The target is the cell division protein ZapE from Actinomycetes.

Target sequence: MTQTLTYDRALLADLTGLRFTEAGNGVLILGPVGIGKTHLATALGHIAIRRRLTVHAARAAKLLTRFPRRPPGQHPRGRDPQARPRVDVLIVDDFSLRPVDATETNDFYELVVERHRRASTIVTSNREPAEWLTMMSDAMLAQSAVDRLTSAAHTLIIEGPSYRQRHTHRRAAVDSEGEVR

Starting minibinder: MRRLTIEDLYELFKELKEEYKDDEYEYEYDDFSAEDFDDDFSKFNNIKAFLEYMPDFFKELLEEEEEQ

A model of the two together, with the target as the first chain:
């Protein structure tokens, strides 16, 4: 197949060398459930920690529902919990697994704007960014956030044939508990 | 936009495992936090230990493909 001949190993070397973090670029890791998206994101996180960067990792649903927002400095020990969006590398796992309401969309927008070209965000999803927009409640904010994120990100699509067998009868559509496609 | 196969990831993780095979650095407590995230991320405090299993995960996915 042509994809083994066209693959650019330099991109993966640049990612594992963390060059995307120097300009605050992001990484989008897309593909079917069970194909290794989270494993790749986790590996980049471990490499970042090994290079002394700060990392926070969370499922998207948990990250977007956890805010109360607090002013910096209200938590004297070490770091303010709200400072987690300010880490060098933020891993957002399973984005757009379910509909994102207007409050969550606004929180996502603010997260993206705060980090744009300042800190790196790694997002995993079984949906492409265009499909994310159909799941979000404020079209203008959603489009602005997704455009900022995608314009400054490397997009990786992981392909695998084993996922095809799980699709054929019953799992072609996304369900609400998580991406099984 | 770049497309990756499972074979690409398997080869990548083999290279990473070899690169870090002697790396005994243990992470500092303040360097990371995780919430409701894959246990593998928070379970390991050393990149060598994390990478121990990663090539095998992708190798098994490749072997499932061959059985098709």
């Amino acid at each position: 197949m042509t994809q083994t001949l066209t693959y650019d190993r330099a991109l993966l070397a640049d990612l594992t060398g963390l060059r995307f973090t120097e300009a605050g670029n992001g990484v989008l890791i897309l593909g079917p459930v069970g194909i290794g998206k989270t494993h790749l994101a986790t590996a980049l996180g471990h490499i970042a920690i090994r290079r002394r960067l700060t990392v926070h990792a969370a499922r998207a649903a948990k990250l977007l529902t956890r805010f109360p927002r607090r002013p910096p400095g209200q938590h004297p020990r070490g770091r303010d919990p709200q400072a987690r969006p300010r880490v060098d590398v933020l891993i957002v796992d399973d984005f757009s697994l379910r509909p994102v309401d207007a409050t969550e969309t606004n929180d996502f927008y603010e997260l993206v704007v705060e980090r744009h070209r300042r800190a790196s965000t790694i997002v995993t999803s079984n949906r492409e960014p265009a499909e994310w927009l159909t799941m979000m409640s404020d079209a203008m904010l959603a489009q602005s956030a997704v455009d900022r994120l995608t314009s400054a990100a490397h997009t990786l699509i992981i392909e695998g044939p084993s996922y095809r067998q799980r699709h054929t009868h019953r799992r072609a559509a996304v369900d609400s508990e998580g991406e099984v496609r | 936009m770049r497309r990756l196969t499972i074979e690409d990831l398997y080869e990548l993780f083999k290279e990473l495992k070899e690169e870090y095979k002697d790396d005994e650095y243990e992470y500092e407590y303040d360097d990371f936090s995780a919430e409701d995230f894959d246990d593998d991320f928070s379970k390991f405090n050393n990149i060598k230990a994390f990478l121990e299993y990663m090539p095998d995960f992708f190798k098994e996915l490749l072997e499932e493909e061959e059985e098709q």

All structures and binding outcomes here were predicted by computer, not measured.

## Trial 1: M1Q+S33Y

The binder's M1 lay against target T155 and I157, while its strand residue S33 hydrogen-bonded to target V55, H56 and A57. The variant's predicted binding matched the starting design's, so the start remained the baseline, the best design so far.

Q1 kept only T155, and Y33 rested against H56 without serine's hydrogen bonds. The new packing may have offset the losses.

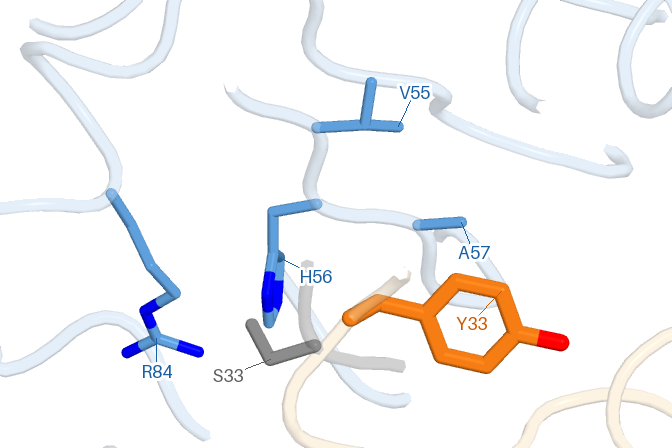
S33Y near target V55, H56 and A57, with the old side chain gray, the new one orange and target residues blue. Each close-up shows one of several predicted models, with close polar atoms joined by dashes; the text follows the consensus of the predictions, so the two can differ.

## Trial 2: Y25R

The binder's loop residue Y25 touched target R50 and R52, hydrogen-bonding to the latter. Y25R was a comparable predicted hit to the baseline and was not kept.

R25 put a positive charge beside target R52. Both side chains are long and flexible, which may have softened the repulsion.

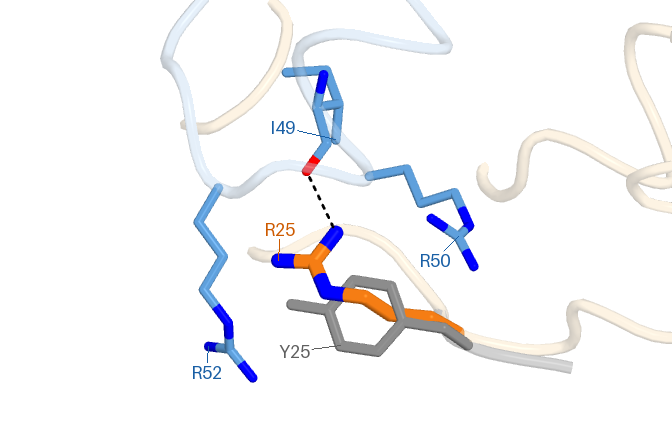
Y25R beside target I49, R50 and R52.

## Trial 3: F58L

F58, in the binder's third helix, sat against target G36 and H39. F58L left predicted binding as it was, and the baseline stood.

The smaller leucine only grazed H39, but binder F13, F50 and P55 gained contact with that histidine, perhaps compensating.

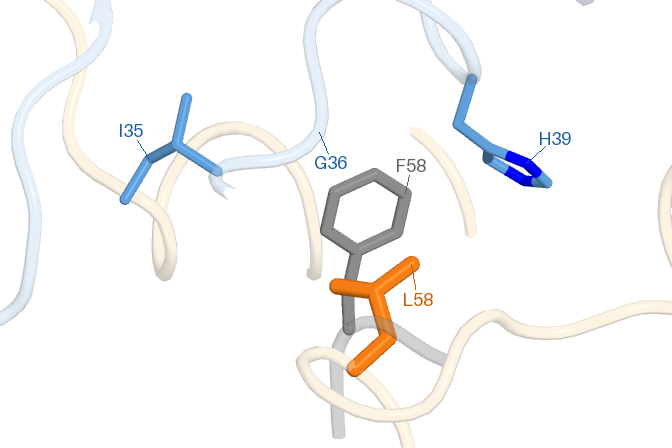
F58L near target I35, G36 and H39.

## Trial 4: L9F+F57S

L9, in the binder's first helix, nestled against target L40 and I158, and its F57 covered target G36 and H39. After both mutations, the binder was predicted to hold on far more loosely than the baseline, and the pair was dropped.

No reliable bound arrangement emerged. Phenylalanine may have crowded a leucine-sized space, or serine may have removed needed hydrophobic cover, but the two effects could not be separated.

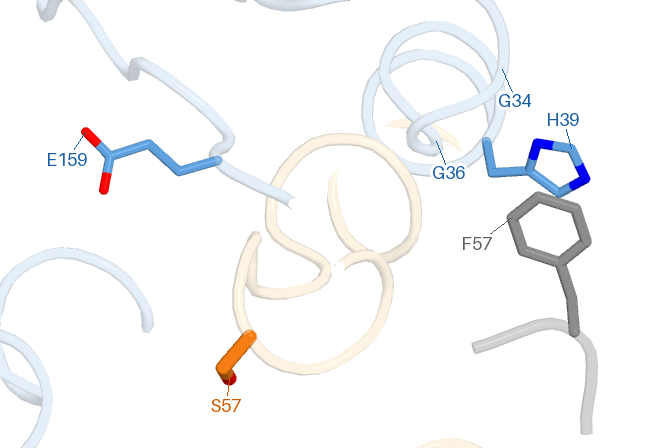
F57S near target G34, G36 and H39, with the designs superimposed.

## Trial 5: I47L

The binder's I47, in its third helix, met target H46, I47 and R50. Predicted binding came out level with the baseline, which stayed.

Leucine reached the same residues, suggesting that this patch accepts either branching pattern in a hydrophobic side chain of this size.

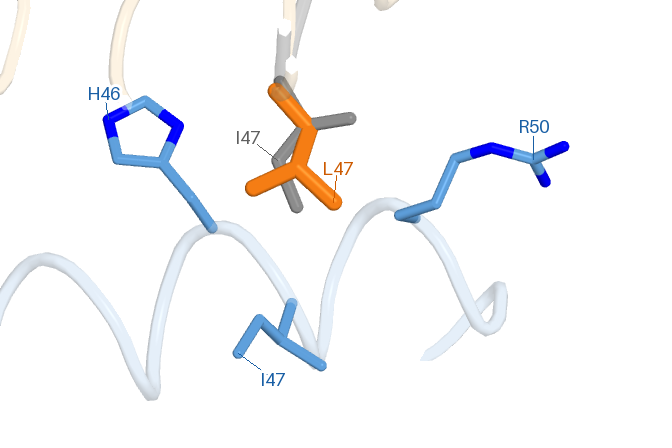
Binder I47L against target H46, I47 and R50.

## Trial 6: Y27L

The binder's loop residue Y27 leaned on target H46 and I49 and hydrogen-bonded to H46. Y27L was a stronger predicted hit and became the new baseline.

L27 touched only I49. Binder D31 also reached I49 and binder Y20 met target I47, while binder Y25 lost target R52. A compact aliphatic side chain may have let the loop settle better around the hydrophobic I49, outweighing the lost hydrogen bond.

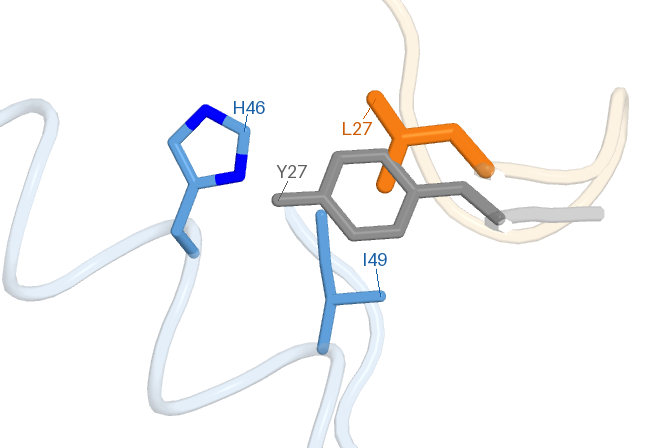
Y27L beside target H46 and I49, with the designs superimposed.

## Trial 7: R2I+E65M

R2, in the binder's first strand, touched target L11 and made backbone hydrogen bonds to target T155 and I157. Binder E65 just brushed target G160 and P161. The pair made no real difference to predicted binding and was set aside.

I2 added target L156, and M65 settled on P161. The strand's hydrogen bonds survived, and probably mattered more than the extra hydrophobic contact.

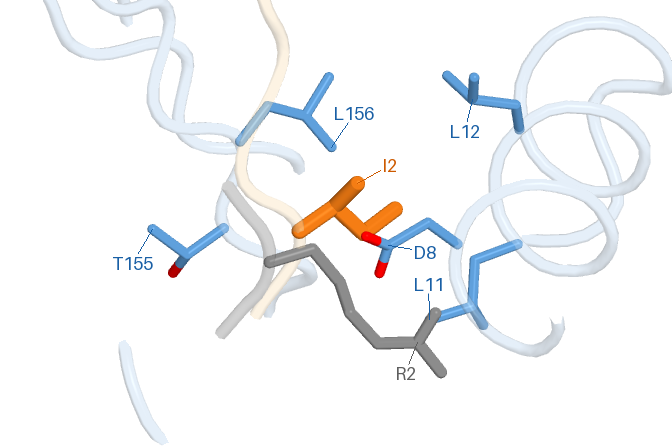
R2I near target L11, T155 and L156.

## Trial 8: F50P

F50, in the binder's third helix, lay across target T42, A43 and H46. With F50P, the modelled grip was far looser than the baseline's, and the mutation was discarded.

P50 hardly reached H46, and binder F58 lost target H39. Proline removes the aromatic ring and cannot donate a helical backbone hydrogen bond, so it likely damaged both the packing and the helix.

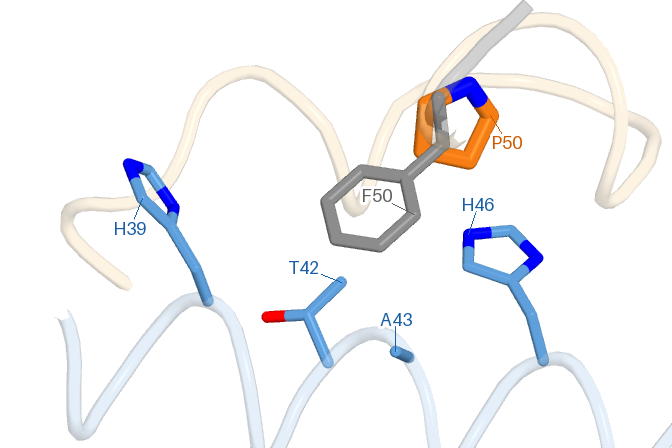
F50P facing target H39, T42, A43 and H46.

## Trial 9: E15R+E67D

E15, in the binder's first helix, formed a salt bridge with target R9, and binder E67 skimmed target H169. The prediction was parity with the baseline, so neither mutation was kept.

R15 placed like charges together, and D67 had no lasting target contact. The salt bridge was apparently dispensable, as solvent-exposed ones often are.

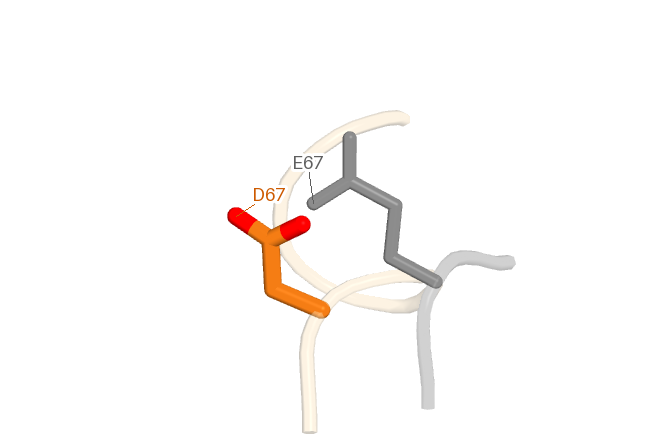
E67D with the designs superimposed and no target residue close enough to draw.

## Trial 10: E65A

Near the binder's C-terminus, E65 lightly touched target G160 and P161. E65A gave a predicted hit on a par with the baseline, which was retained.

Alanine rested on P161, as methionine had. With such different side chains tolerated, this position seemed to contribute little.

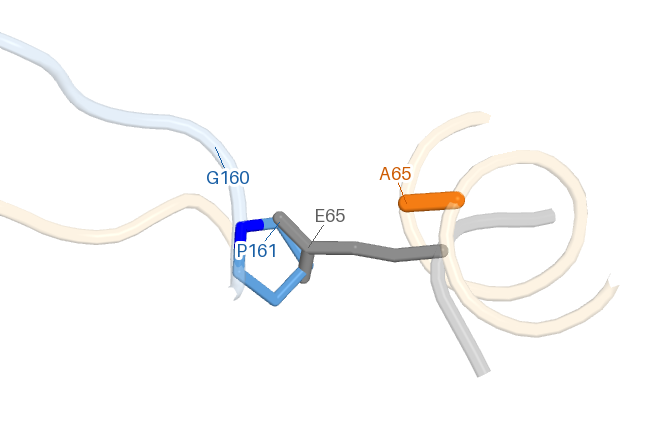
E65A beside target G160 and P161.

## Trial 11: D39E

D39, in the binder's second helix, made glancing contact with target T38. D39E left predicted binding unchanged and was not adopted.

Glutamate kept the charge and found no steady partner on the target, so there was probably little to gain or lose.

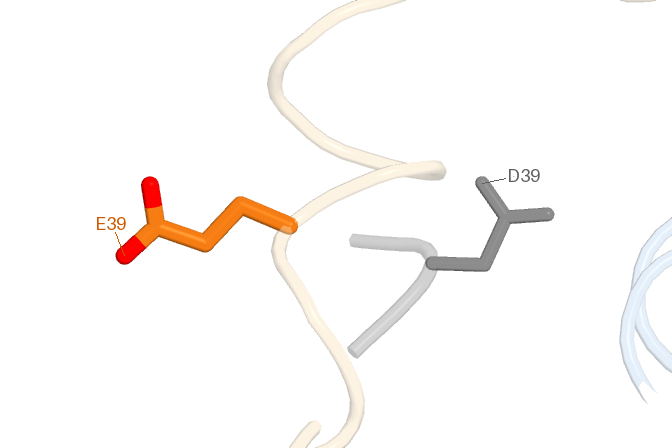
D39E with the designs superimposed and no target residue within drawing range.

## Trial 12: I6V+L27I

The binder's I6, in its first helix, touched target I35, and its L27 touched target I49. The variant was predicted to hold on about as tightly as the baseline and went no further.

V6 kept I35, added target G160 and P161, and made a backbone hydrogen bond to target E159. I27 stayed on I49. Both swaps preserved aliphatic character, which may be what these sites mainly need.

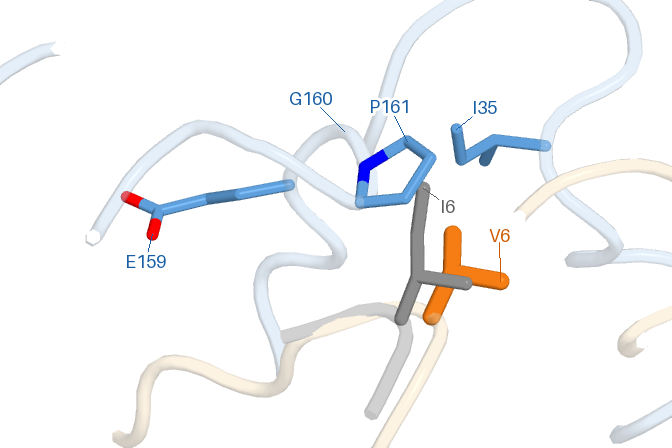
I6V among target I35, E159, G160 and P161.

## Trial 13: E64Q

E64, in the binder's third helix, had no consistent target contact. Computed binding was level with the baseline, which stayed in place.

Q64 made none either, so removing this charge probably went unnoticed at the interface.

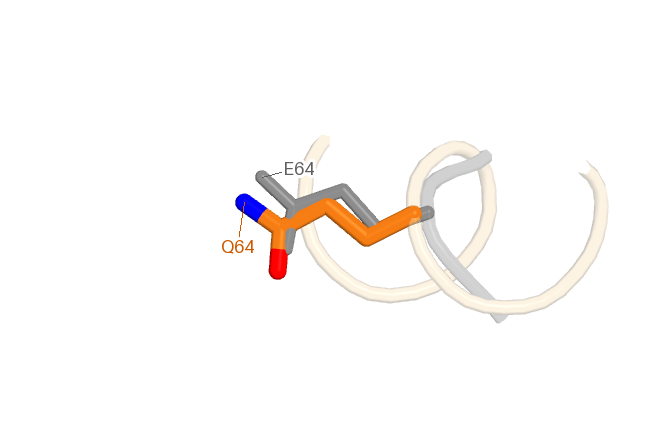
E64Q with the designs superimposed and no target residue near enough to show.

## Trial 14: L4F+E60K

The binder's strand residue L4 touched target D8, L12 and L156, with backbone hydrogen bonds to target I157 and E159. Binder E60 had no regular partner on the target. The variant was a similar predicted hit to the baseline and was not kept.

F4 preserved those contacts and added target L11, while K60 stayed clear. The site appeared to have room for a ring without needing one.

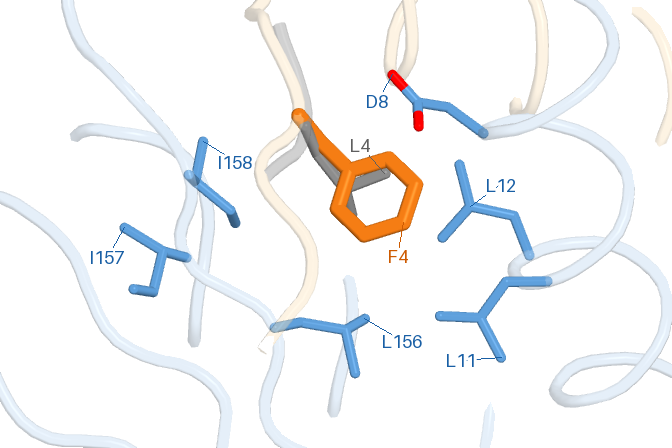
L4F among target D8, L11, L12 and L156.

## Trial 15: D8W+D38Q

The binder's D8, in its first helix, sat near the like-charged target D8, while its loop residue D38 had no stable target contact. Together the mutations sharply weakened predicted binding and were rejected.

The complex could not be modelled with confidence. Tryptophan removed a like-charge pairing but may have been too bulky beside the target's N-terminal segment. Alternatively, D38 may have helped shape the binder's loop.

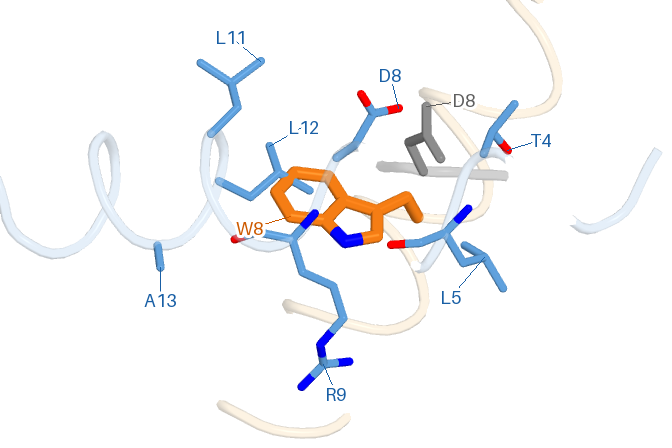
Binder D8W near target L5, D8, R9 and L12, with the designs superimposed.

## Trial 16: E35D

E35, in the binder's second strand, touched target H56, formed a salt bridge with target R66, and made backbone hydrogen bonds to target A57 and R59. After E35D, the predicted hold was much the same, and the baseline stood.

The shorter aspartate lost R66 and the R59 bond, but kept H56 and A57 and met target A58 and K62. The salt bridge again seemed optional.

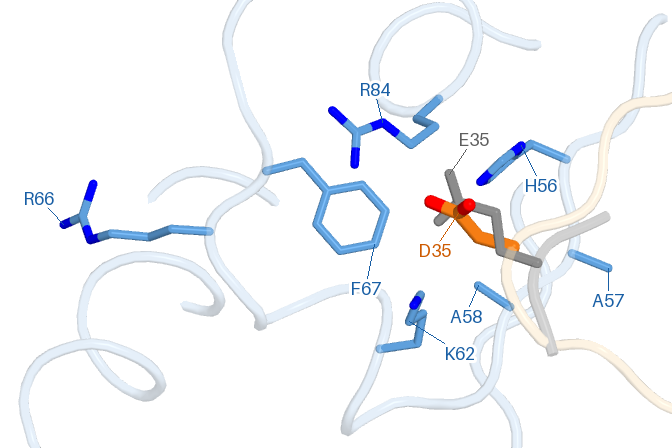
E35D near target H56, A57, A58, K62 and R66.

## Trial 17: L12P+E60D

L12, in the binder's first helix, packed against target L12 and T16, while binder E60 made no lasting target contact. The predicted result was a loss relative to the baseline, and the pair was dropped.

P12 kept only target L12, binder F58 lost target G36 and H39, and D60 remained out of contact. A helix-distorting proline is the likelier cause, though it was not tested alone.

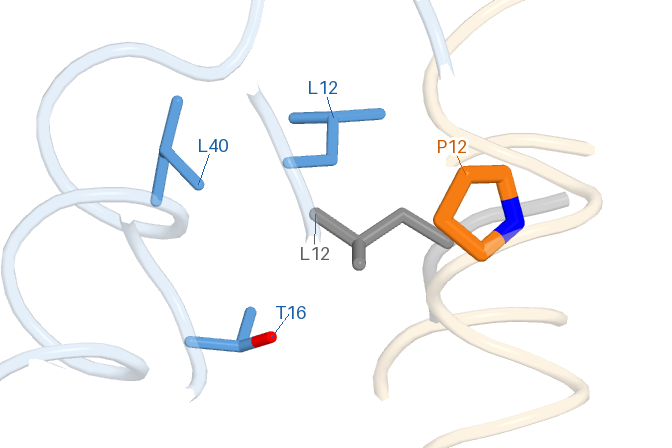
Binder L12P near target L12, T16 and L40.

## Trial 18: D39P+F41L

In the binder's second helix, D39 grazed target T38, and F41 lay against target T42, G45 and H46. The variant was a stronger predicted hit than the baseline, and both mutations were carried forward.

L41 shifted to target T38 and H39, P39 had no steady target contact, and binder I6 regained target G160. Proline can suit the start of a helix and may have stiffened this one, or leucine may have fitted its new spot better. Neither was tried alone, so the credit belongs to the pair.

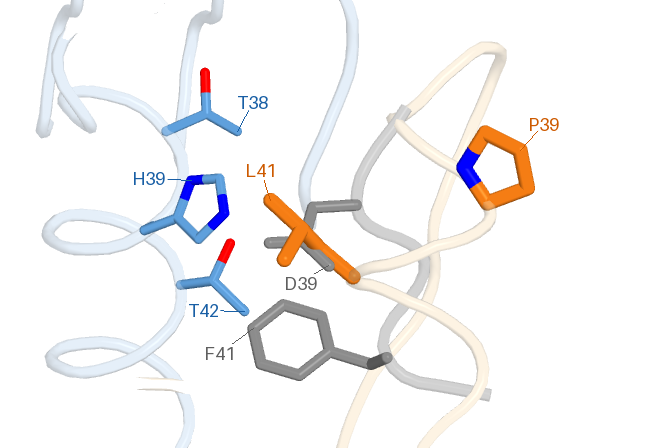
D39P+F41L near target T38, H39 and T42, with the designs superimposed.

## What ZapE wants from a binder

The best design carried Y27L+D39P+F41L and was predicted to bind better than the start, with a confidently modelled interface.

Final sequence: MRRLTIEDLYELFKELKEEYKDDEYELEYDDFSAEDFDPDLSKFNNIKAFLEYMPDFFKELLEEEEEQ

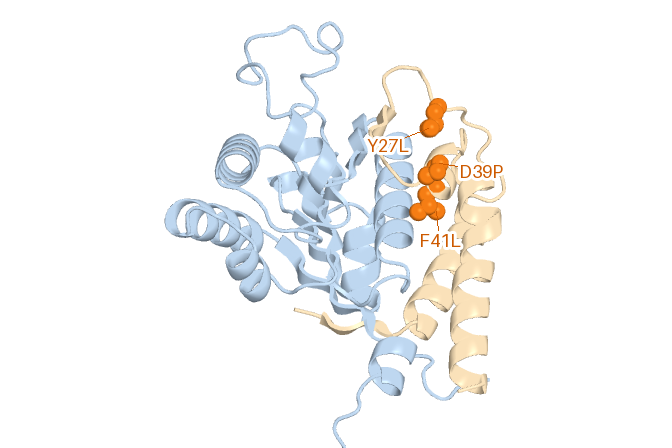
The whole final complex, with the target pale blue, the binder pale orange and the side chains that differ from the start as orange spheres.

The predictions favor a binder that pairs with two target strands and covers the helical surface between them with hydrophobic side chains. Binder residues 2 and 4 made backbone bonds along target T155 to E159, and residues 31, 33 and 35 did so along target V55 to R59. Both strands tolerated some side-chain changes.

The clearest hydrophobic anchor was binder F50, over target T42, A43 and H46, although only proline was tried in its place. Binder L9, L12 and F57 also look worth keeping, on the evidence of paired mutations. Binder F13 and F37 sat in hydrophobic surroundings but were never varied.

The predictions also favor a compact aliphatic residue at binder position 27, against target I49, and P39 together with L41 near target T38 and H39. Binder positions 4, 6, 47 and 58 accepted other hydrophobic residues, while charge changes at 15, 25, 60, 64 and 65 mattered little.

The models argue against proline within the binder's long contact helices, and against the combinations L9F+F57S and D8W+D38Q. Extra contacts alone were often not enough to improve predicted binding.